User: The target is a bacterial cysteine-rich CPCC domain-containing protein, and the binder is a nanobody.

Target: MADPDWYSPADARPRLQCPCCDYVTLPERGRYLICPVCFWEDEGLDLDTPDEVSTANHCLTLRQARYNFQLFGACETDMMVHVLPVDEREQFRCRPRRLPKRQD

Starting nanobody: QVQLVESGGGLVQAGGSLRLSCAASGFTSSIKAMNWFRRAPGKEREFVAAIRWRDDSTFYTDSVQGRFTISRDHAKNTVSLQMNSLRPEDTAVYYCAAITNLNGEYKRYWGQGTRVTVSA

Computed backbone of the complex, before any changes:
Amino acid sequence: MADPDWYSPADARPRLQCPCCDYVTLPERGRYLICPVCFWEDEGLDLDTPDEVSTANHCLTLRQARYNFQLFGACETDMMVHVLPVDEREQFRCRPRRLPKRQD
Amino acid sequence: QVQLVESGGGLVQAGGSLRLSCAASGFTSSIKAMNWFRRAPGKEREFVAAIRWRDDSTFYTDSVQGRFTISRDHAKNTVSLQMNSLRPEDTAVYYCAAITNLNGEYKRYWGQGTRVTVSA
């Protein structure tokens, strides 16, 4: 059974897609809410600026964080302790997206 | 809202010990974990230690493993970091952070930091 204190779906608000892991987890975008799947802190960056430095995420970029998630399941290694277990991620939809090519 | 206040920083000689404390106030029932981070001069803030509220499990960055101990006081919403065998490389501003979950909204709150200086 999932730990209900770590995530509670009692709030029926529609969810929005996390730009790091593509899971549909965030109640709102751009409010520094944390995705429970990858632990990205959402200041509002998205895939249109994948190389912009995120101060909320210790100067990671979305390109780096998306790679990290695919590699070890969190936006950065130190957040692995906080993310939902893999079987708990399945309560959220995932809608994979591709990064745009680098801007010239 | 959650407010965090760190204390216990200071100047200590290499090999010495310090105990940092972080007191949480406000809507503390939403807290799910507490972390310590640090920022050394000219460097990015880095993770030091975490404790989960659910089961008191603890996690440490490699460079402090075996020297630092994070613990909590269940009655006071206080987290401590016992720092032993301090080295000059541990010199930093230490920040407490709280991870909260309120109805599926996860947020992080930061304290203002407490300075630790380790002299040779």

What is the site like?

Expert: The nanobody's CDR3 loop lies against the target's hydrophobic Trp6, Leu33, Ile34, Pro36 and Phe39, with charged Arg13, Arg15 and Glu41 nearby. Other parts of the binder reach target His58, Asp78, Val81 and His82. Numbering is sequential along each chain, with no antibody scheme. All structures and binding effects here come from computation, not experiment.

User: What happens with isoleucine in place of the binder's Lys32, valine in place of Asn101 and threonine in place of Tyr106?

Expert: The modelled interaction gets stronger, and this mutant becomes the parent sequence. Positions 32 and 101 lose steady contact with the target. Thr106 gives up tyrosine's contacts with target Trp6, Tyr7 and Pro36, but keeps the backbone hydrogen bond to Ile34 and touches Phe39. Binder Ile99 also gains target His82. With so much lost, the contacts don't readily explain the gain.

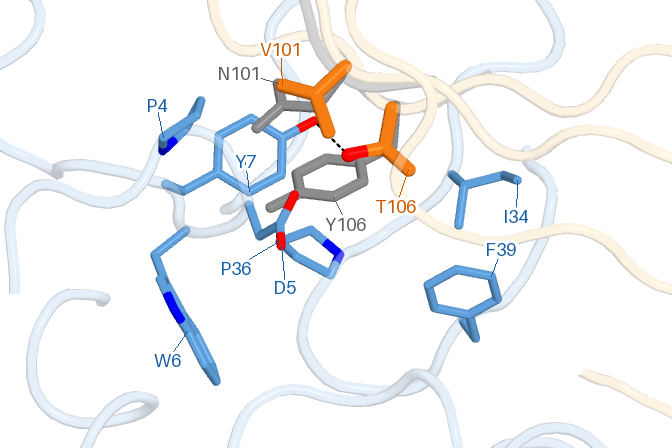
Threonine in place of Tyr106 and valine in place of Asn101 near target Trp6 and Ile34, with old side chains gray, new ones orange and target residues blue. The close-ups each come from a single predicted structure, whose polar contacts are dashed; only those that persist from model to model count as bonds in the text.

User: And leucine in place of Arg108?

Expert: That is predicted to be very harmful. Arginine rests against target Ile34 and forms a salt bridge with Glu41, whereas the mutant cannot be placed reliably. Leucine is uncharged, so losing that pairing is a likely cause.

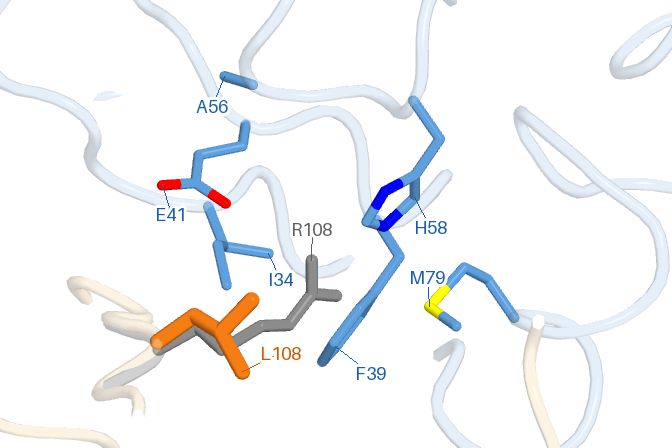
Leucine in place of Arg108, overlaid on the parent's pose near target Ile34 and Glu41.

User: What about leucine in place of Thr106?

Expert: This edit is expected to help, and it is carried forward. Leucine keeps the backbone bond and packing with target Ile34, and trades Phe39 for Trp6 and Pro36. A larger nonpolar side chain probably suits this hydrophobic patch. Elsewhere, binder Arg54, Phe59 and Gly104 pick up contacts with target Asp3, Asp78 and Arg15, respectively.

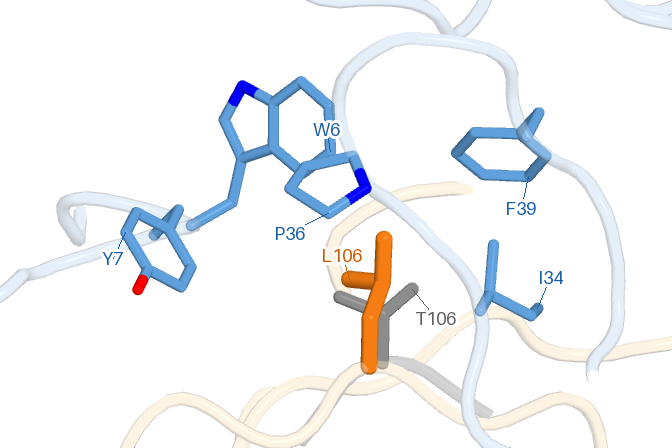
Leucine in place of Thr106, beside target Trp6, Ile34 and Pro36.

User: How does tyrosine in place of Arg52 fare?

Expert: It gives a far poorer predicted binder, with no dependable pose. Arg52, in CDR2, lies against target Val81 and hydrogen-bonds to its backbone, which a rigid ring may be unable to reproduce.

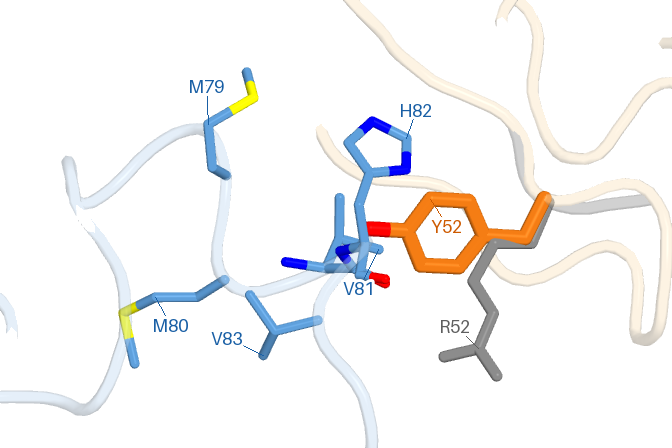
Tyrosine in place of Arg52, overlaid on the parent's pose near target Val81.

User: Suppose we put lysine in place of Arg52 and aspartate in place of Leu106?

Expert: Together they are predicted to destabilize the complex greatly, leaving its geometry uncertain. Lysine keeps the charge but may miss the bond to target Val81, while aspartate would bring a charge into the hydrophobic patch. Either could be responsible.

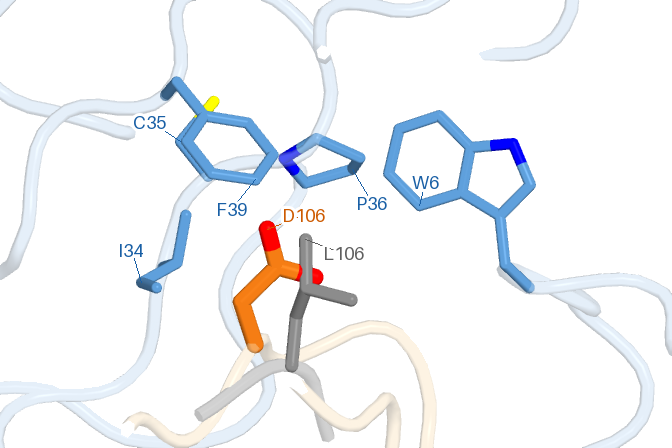
Aspartate in place of Leu106, overlaid on the parent's pose near target Trp6, Ile34 and Pro36.

User: What of valine in place of Ile32, leucine in place of Val101 and threonine in place of Glu105?

Expert: The modelled interaction gets much weaker. In the current parent sequence, positions 32 and 101 both touch target Trp6; Leu101 still does, but Val32 does not. Thr105 retains target Leu33 but loses Pro27 and the salt bridge to Arg13. That bridge plausibly matters, though its effect isn't isolated.

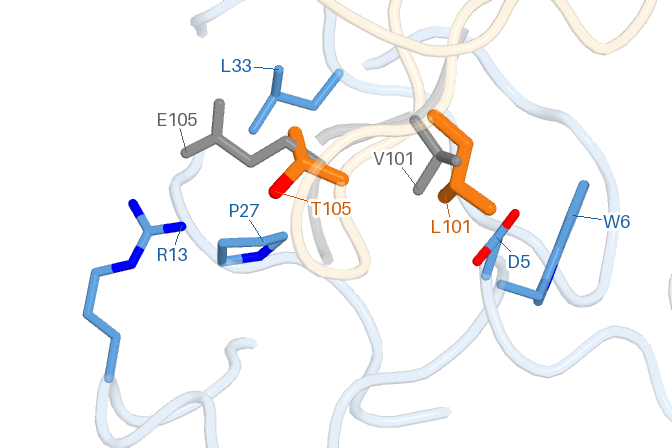
Threonine in place of Glu105 and leucine in place of Val101, with target Trp6, Arg13 and Leu33.

User: And aspartate in place of Gly104, tyrosine in place of Leu106 and leucine in place of Arg108?

Expert: This combination is expected to hurt badly, and no trustworthy arrangement emerges. It removes the charge that pairs with target Glu41, and since Leu108 alone is already very harmful in the predictions, that edit may suffice.

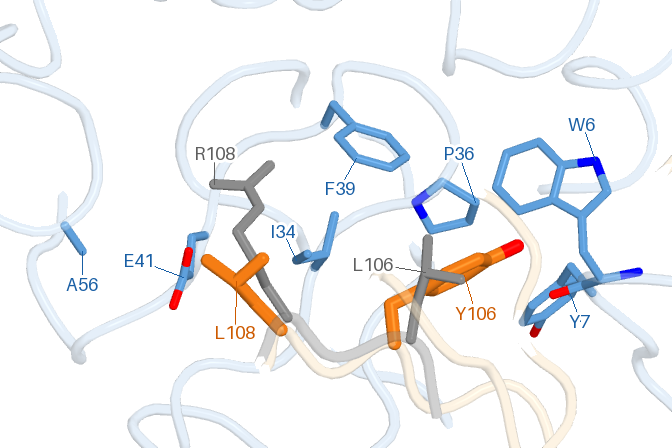
Tyrosine in place of Leu106 and leucine in place of Arg108, overlaid on the parent's pose near target Ile34 and Glu41.

User: What about only aspartate in place of Gly104 and tyrosine in place of Leu106?

Expert: This mutant is a poorer predicted binder than the parent sequence, though the drop is smaller with Arg108 retained. Asp104 exchanges a backbone hydrogen bond to target Arg15 for a salt bridge. However, binder positions 106 and 32 lose target Trp6, and packing against Asp3 and Arg13 also goes. The new bridge apparently cannot compensate.

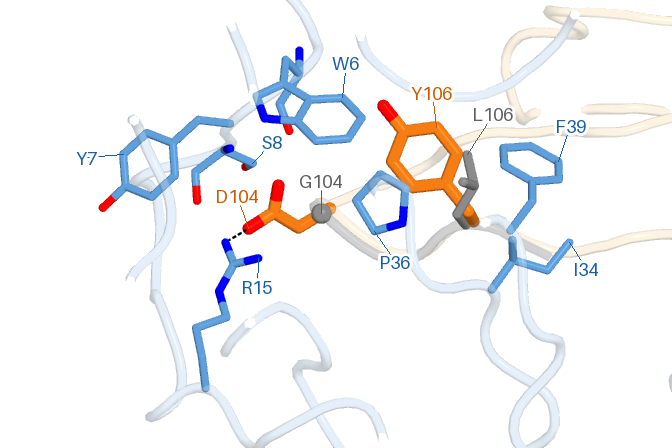
Tyrosine in place of Leu106 and aspartate in place of Gly104, with target Trp6, Arg15 and Ile34.

User: What does methionine in place of Ile99 do?

Expert: It is predicted to be very harmful. Ile99 sits against target Phe39, and with methionine the nanobody finds no convincing placement. Both side chains are hydrophobic, so isoleucine's compact, branched shape may be what counts.

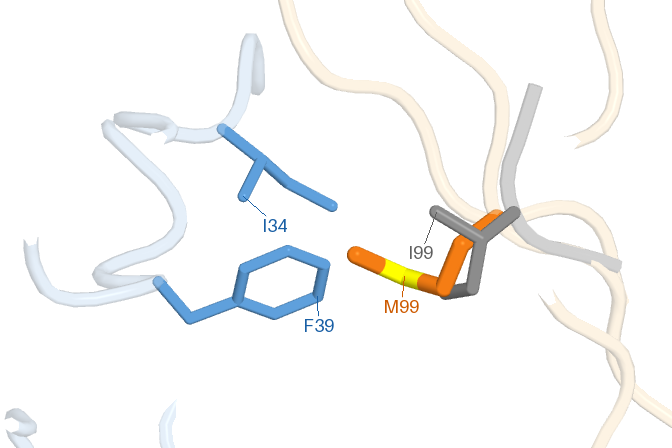
Methionine in place of Ile99, overlaid on the parent's pose near target Ile34 and Phe39.

User: How about glycine in place of Val101, arginine in place of Lys107 and phenylalanine in place of Arg108?

Expert: The modelled interaction gets far weaker, and the nanobody shifts. Gly101 loses target Trp6, while Arg107 keeps Leu33 and bonds to the backbone of Arg31. Phe108 meets target Ile34, Phe39 and Met79 but cannot form the Glu41 salt bridge, and binder Phe37 leaves target His58. Extra hydrophobic contact seems a poor substitute for the charge, although three edits share the result.

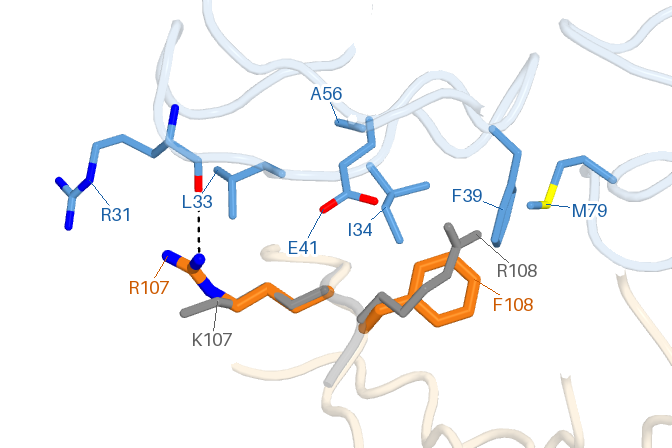
Phenylalanine in place of Arg108 and arginine in place of Lys107, with target Arg31, Phe39 and Glu41.

User: And tyrosine in place of both Glu105 and Leu106?

Expert: The pair is expected to hurt severely, and the pose becomes unreliable. Tyr105 lacks the charge to pair with target Arg13, and Tyr106 may fit beside Trp6 less well than leucine. Their effects can't be separated.

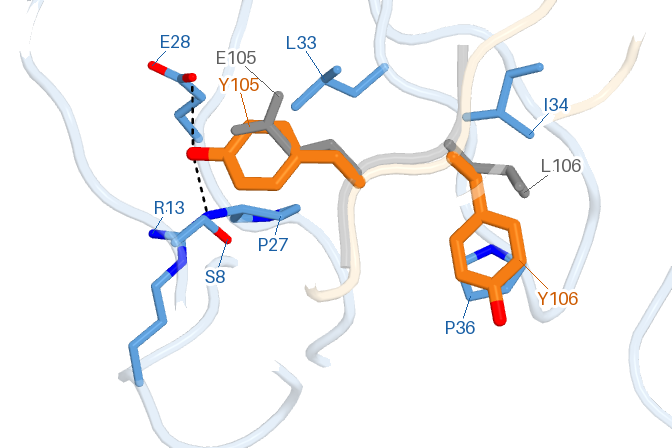
Tyrosines in place of Glu105 and Leu106, near target Arg13, Leu33 and Ile34.

User: What comes of serine in place of Leu106 and tyrosine in place of Arg108?

Expert: They are predicted to destabilize the complex sharply, with no clear binding arrangement. Small, polar serine probably covers little of target Trp6 and Pro36, and tyrosine offers Glu41 no positive charge.

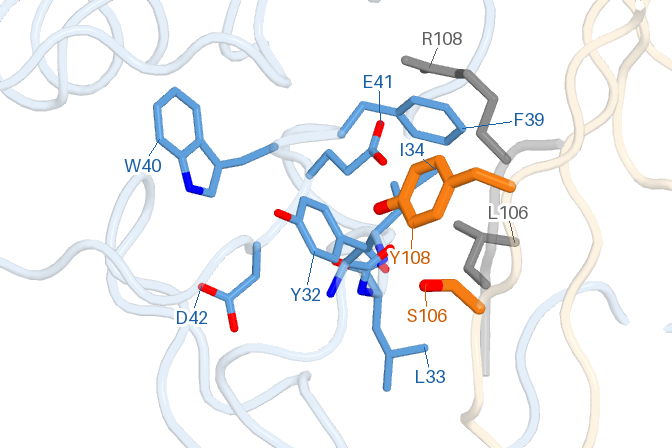
Serine in place of Leu106 and tyrosine in place of Arg108, overlaid on the parent's pose near target Ile34 and Glu41.

User: And lysine in place of Arg54?

Expert: It is predicted to be harmless but no improvement, so the parent sequence keeps arginine. Lysine only grazes target Asp3, where arginine packs. Binder Trp110 gains target His58, while binder Phe59 and Gly104 lose Asp78 and Arg15. The Asp3 contact appears peripheral.

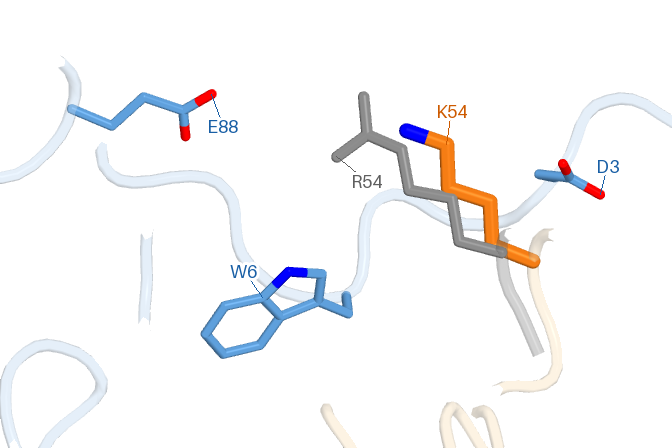
Lysine in place of Arg54, with target Asp3, Trp6 and Glu88.

User: What about lysine in place of Ile32 and arginine in place of Lys107?

Expert: This mutant is a better predicted binder and becomes the parent sequence. Lys32, the starting residue, touches target Trp6 as isoleucine does, and Arg107 stays against Leu33. Around them, binder Ala33 and Ile99 gain target Trp6 and binder Trp110 gains His58, while Phe59 loses target Asp78 and Glu105 loses Pro27. Fuller packing around Trp6 may explain the gain, but neither edit can be credited alone.

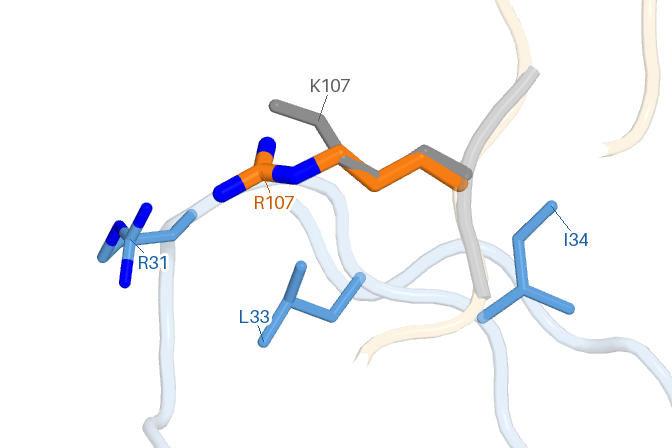
Arginine in place of Lys107, beside target Arg31, Leu33 and Ile34.

User: How does tryptophan in place of both Phe59 and Leu106 fare?

Expert: The modelled interaction gets weaker. Trp59 still meets target Val81. Trp106 keeps target Ile34 and Pro36 but lacks the contacts leucine now has with Trp6, Tyr7 and Phe39. Binder Lys32, Ala33 and Ile99 also lose Trp6, suggesting that the bulky ring at 106 disturbs this cluster.

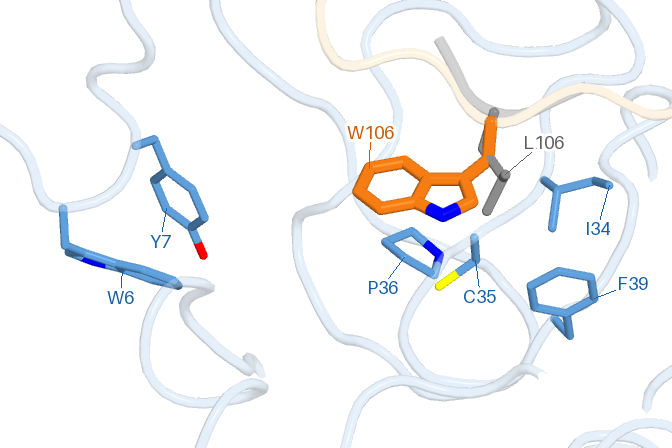
Tryptophan in place of Leu106, near target Trp6, Ile34 and Pro36.

User: And phenylalanine in place of Asn35 with tyrosine in place of Gly104?

Expert: That is predicted to be very harmful, leaving no well-defined pose. Phenylalanine cannot make asparagine's hydrogen bond to target His82. Gly104, whose backbone now bonds to target Tyr7, may have little room for a ring. Either edit could account for it.

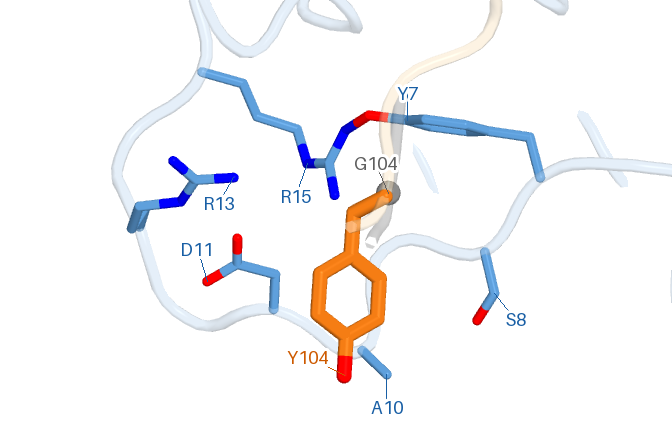
Tyrosine in place of Gly104, near target Tyr7, Arg13 and Arg15.

User: Which design comes out best, and what does this target want?

Expert: The best predicted binder is: QVQLVESGGGLVQAGGSLRLSCAASGFTSSIKAMNWFRRAPGKEREFVAAIRWRDDSTFYTDSVQGRFTISRDHAKNTVSLQMNSLRPEDTAVYYCAAITVLNGELRRYWGQGTRVTVSA

It carries valine in place of Asn101, leucine in place of Tyr106 and arginine in place of Lys107. Its modelled interaction is far stronger than the starting design's, though the interface is predicted with only moderate confidence.

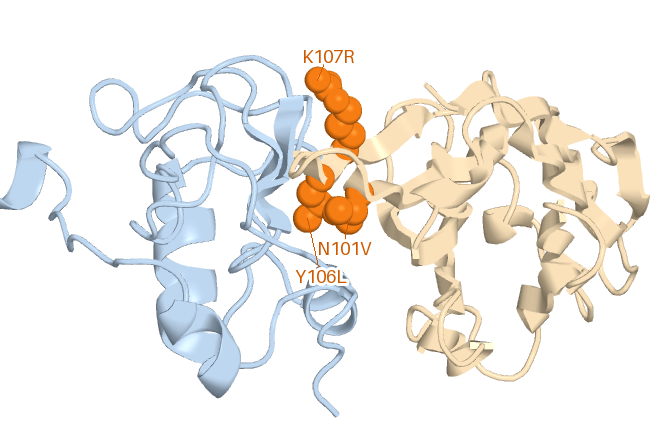
The whole final complex, with the target pale blue, the binder pale orange and side chains that differ from the start as orange spheres.

The predictions favor an interface carried largely by CDR3. At its center, they prefer medium-sized aliphatic side chains: Leu106 against target Trp6, Ile34 and Pro36, with a backbone bond to Ile34, and Ile99 against Phe39. Beside these they favor complementary charges, with binder Arg108 facing target Glu41 and, less certainly, Glu105 facing Arg13. In CDR2 they favor Arg52, which can hydrogen-bond to the backbone of target Val81, while position 54 accepts arginine or lysine.

Support for binder Lys32, Asn35, Val101, Gly104 and Arg107 comes only from combined edits. The predictions argue against removing the charge at 108, or placing methionine at 99 or tyrosine at 52. More tentatively, they disfavor aromatic, acidic or small polar replacements for Leu106.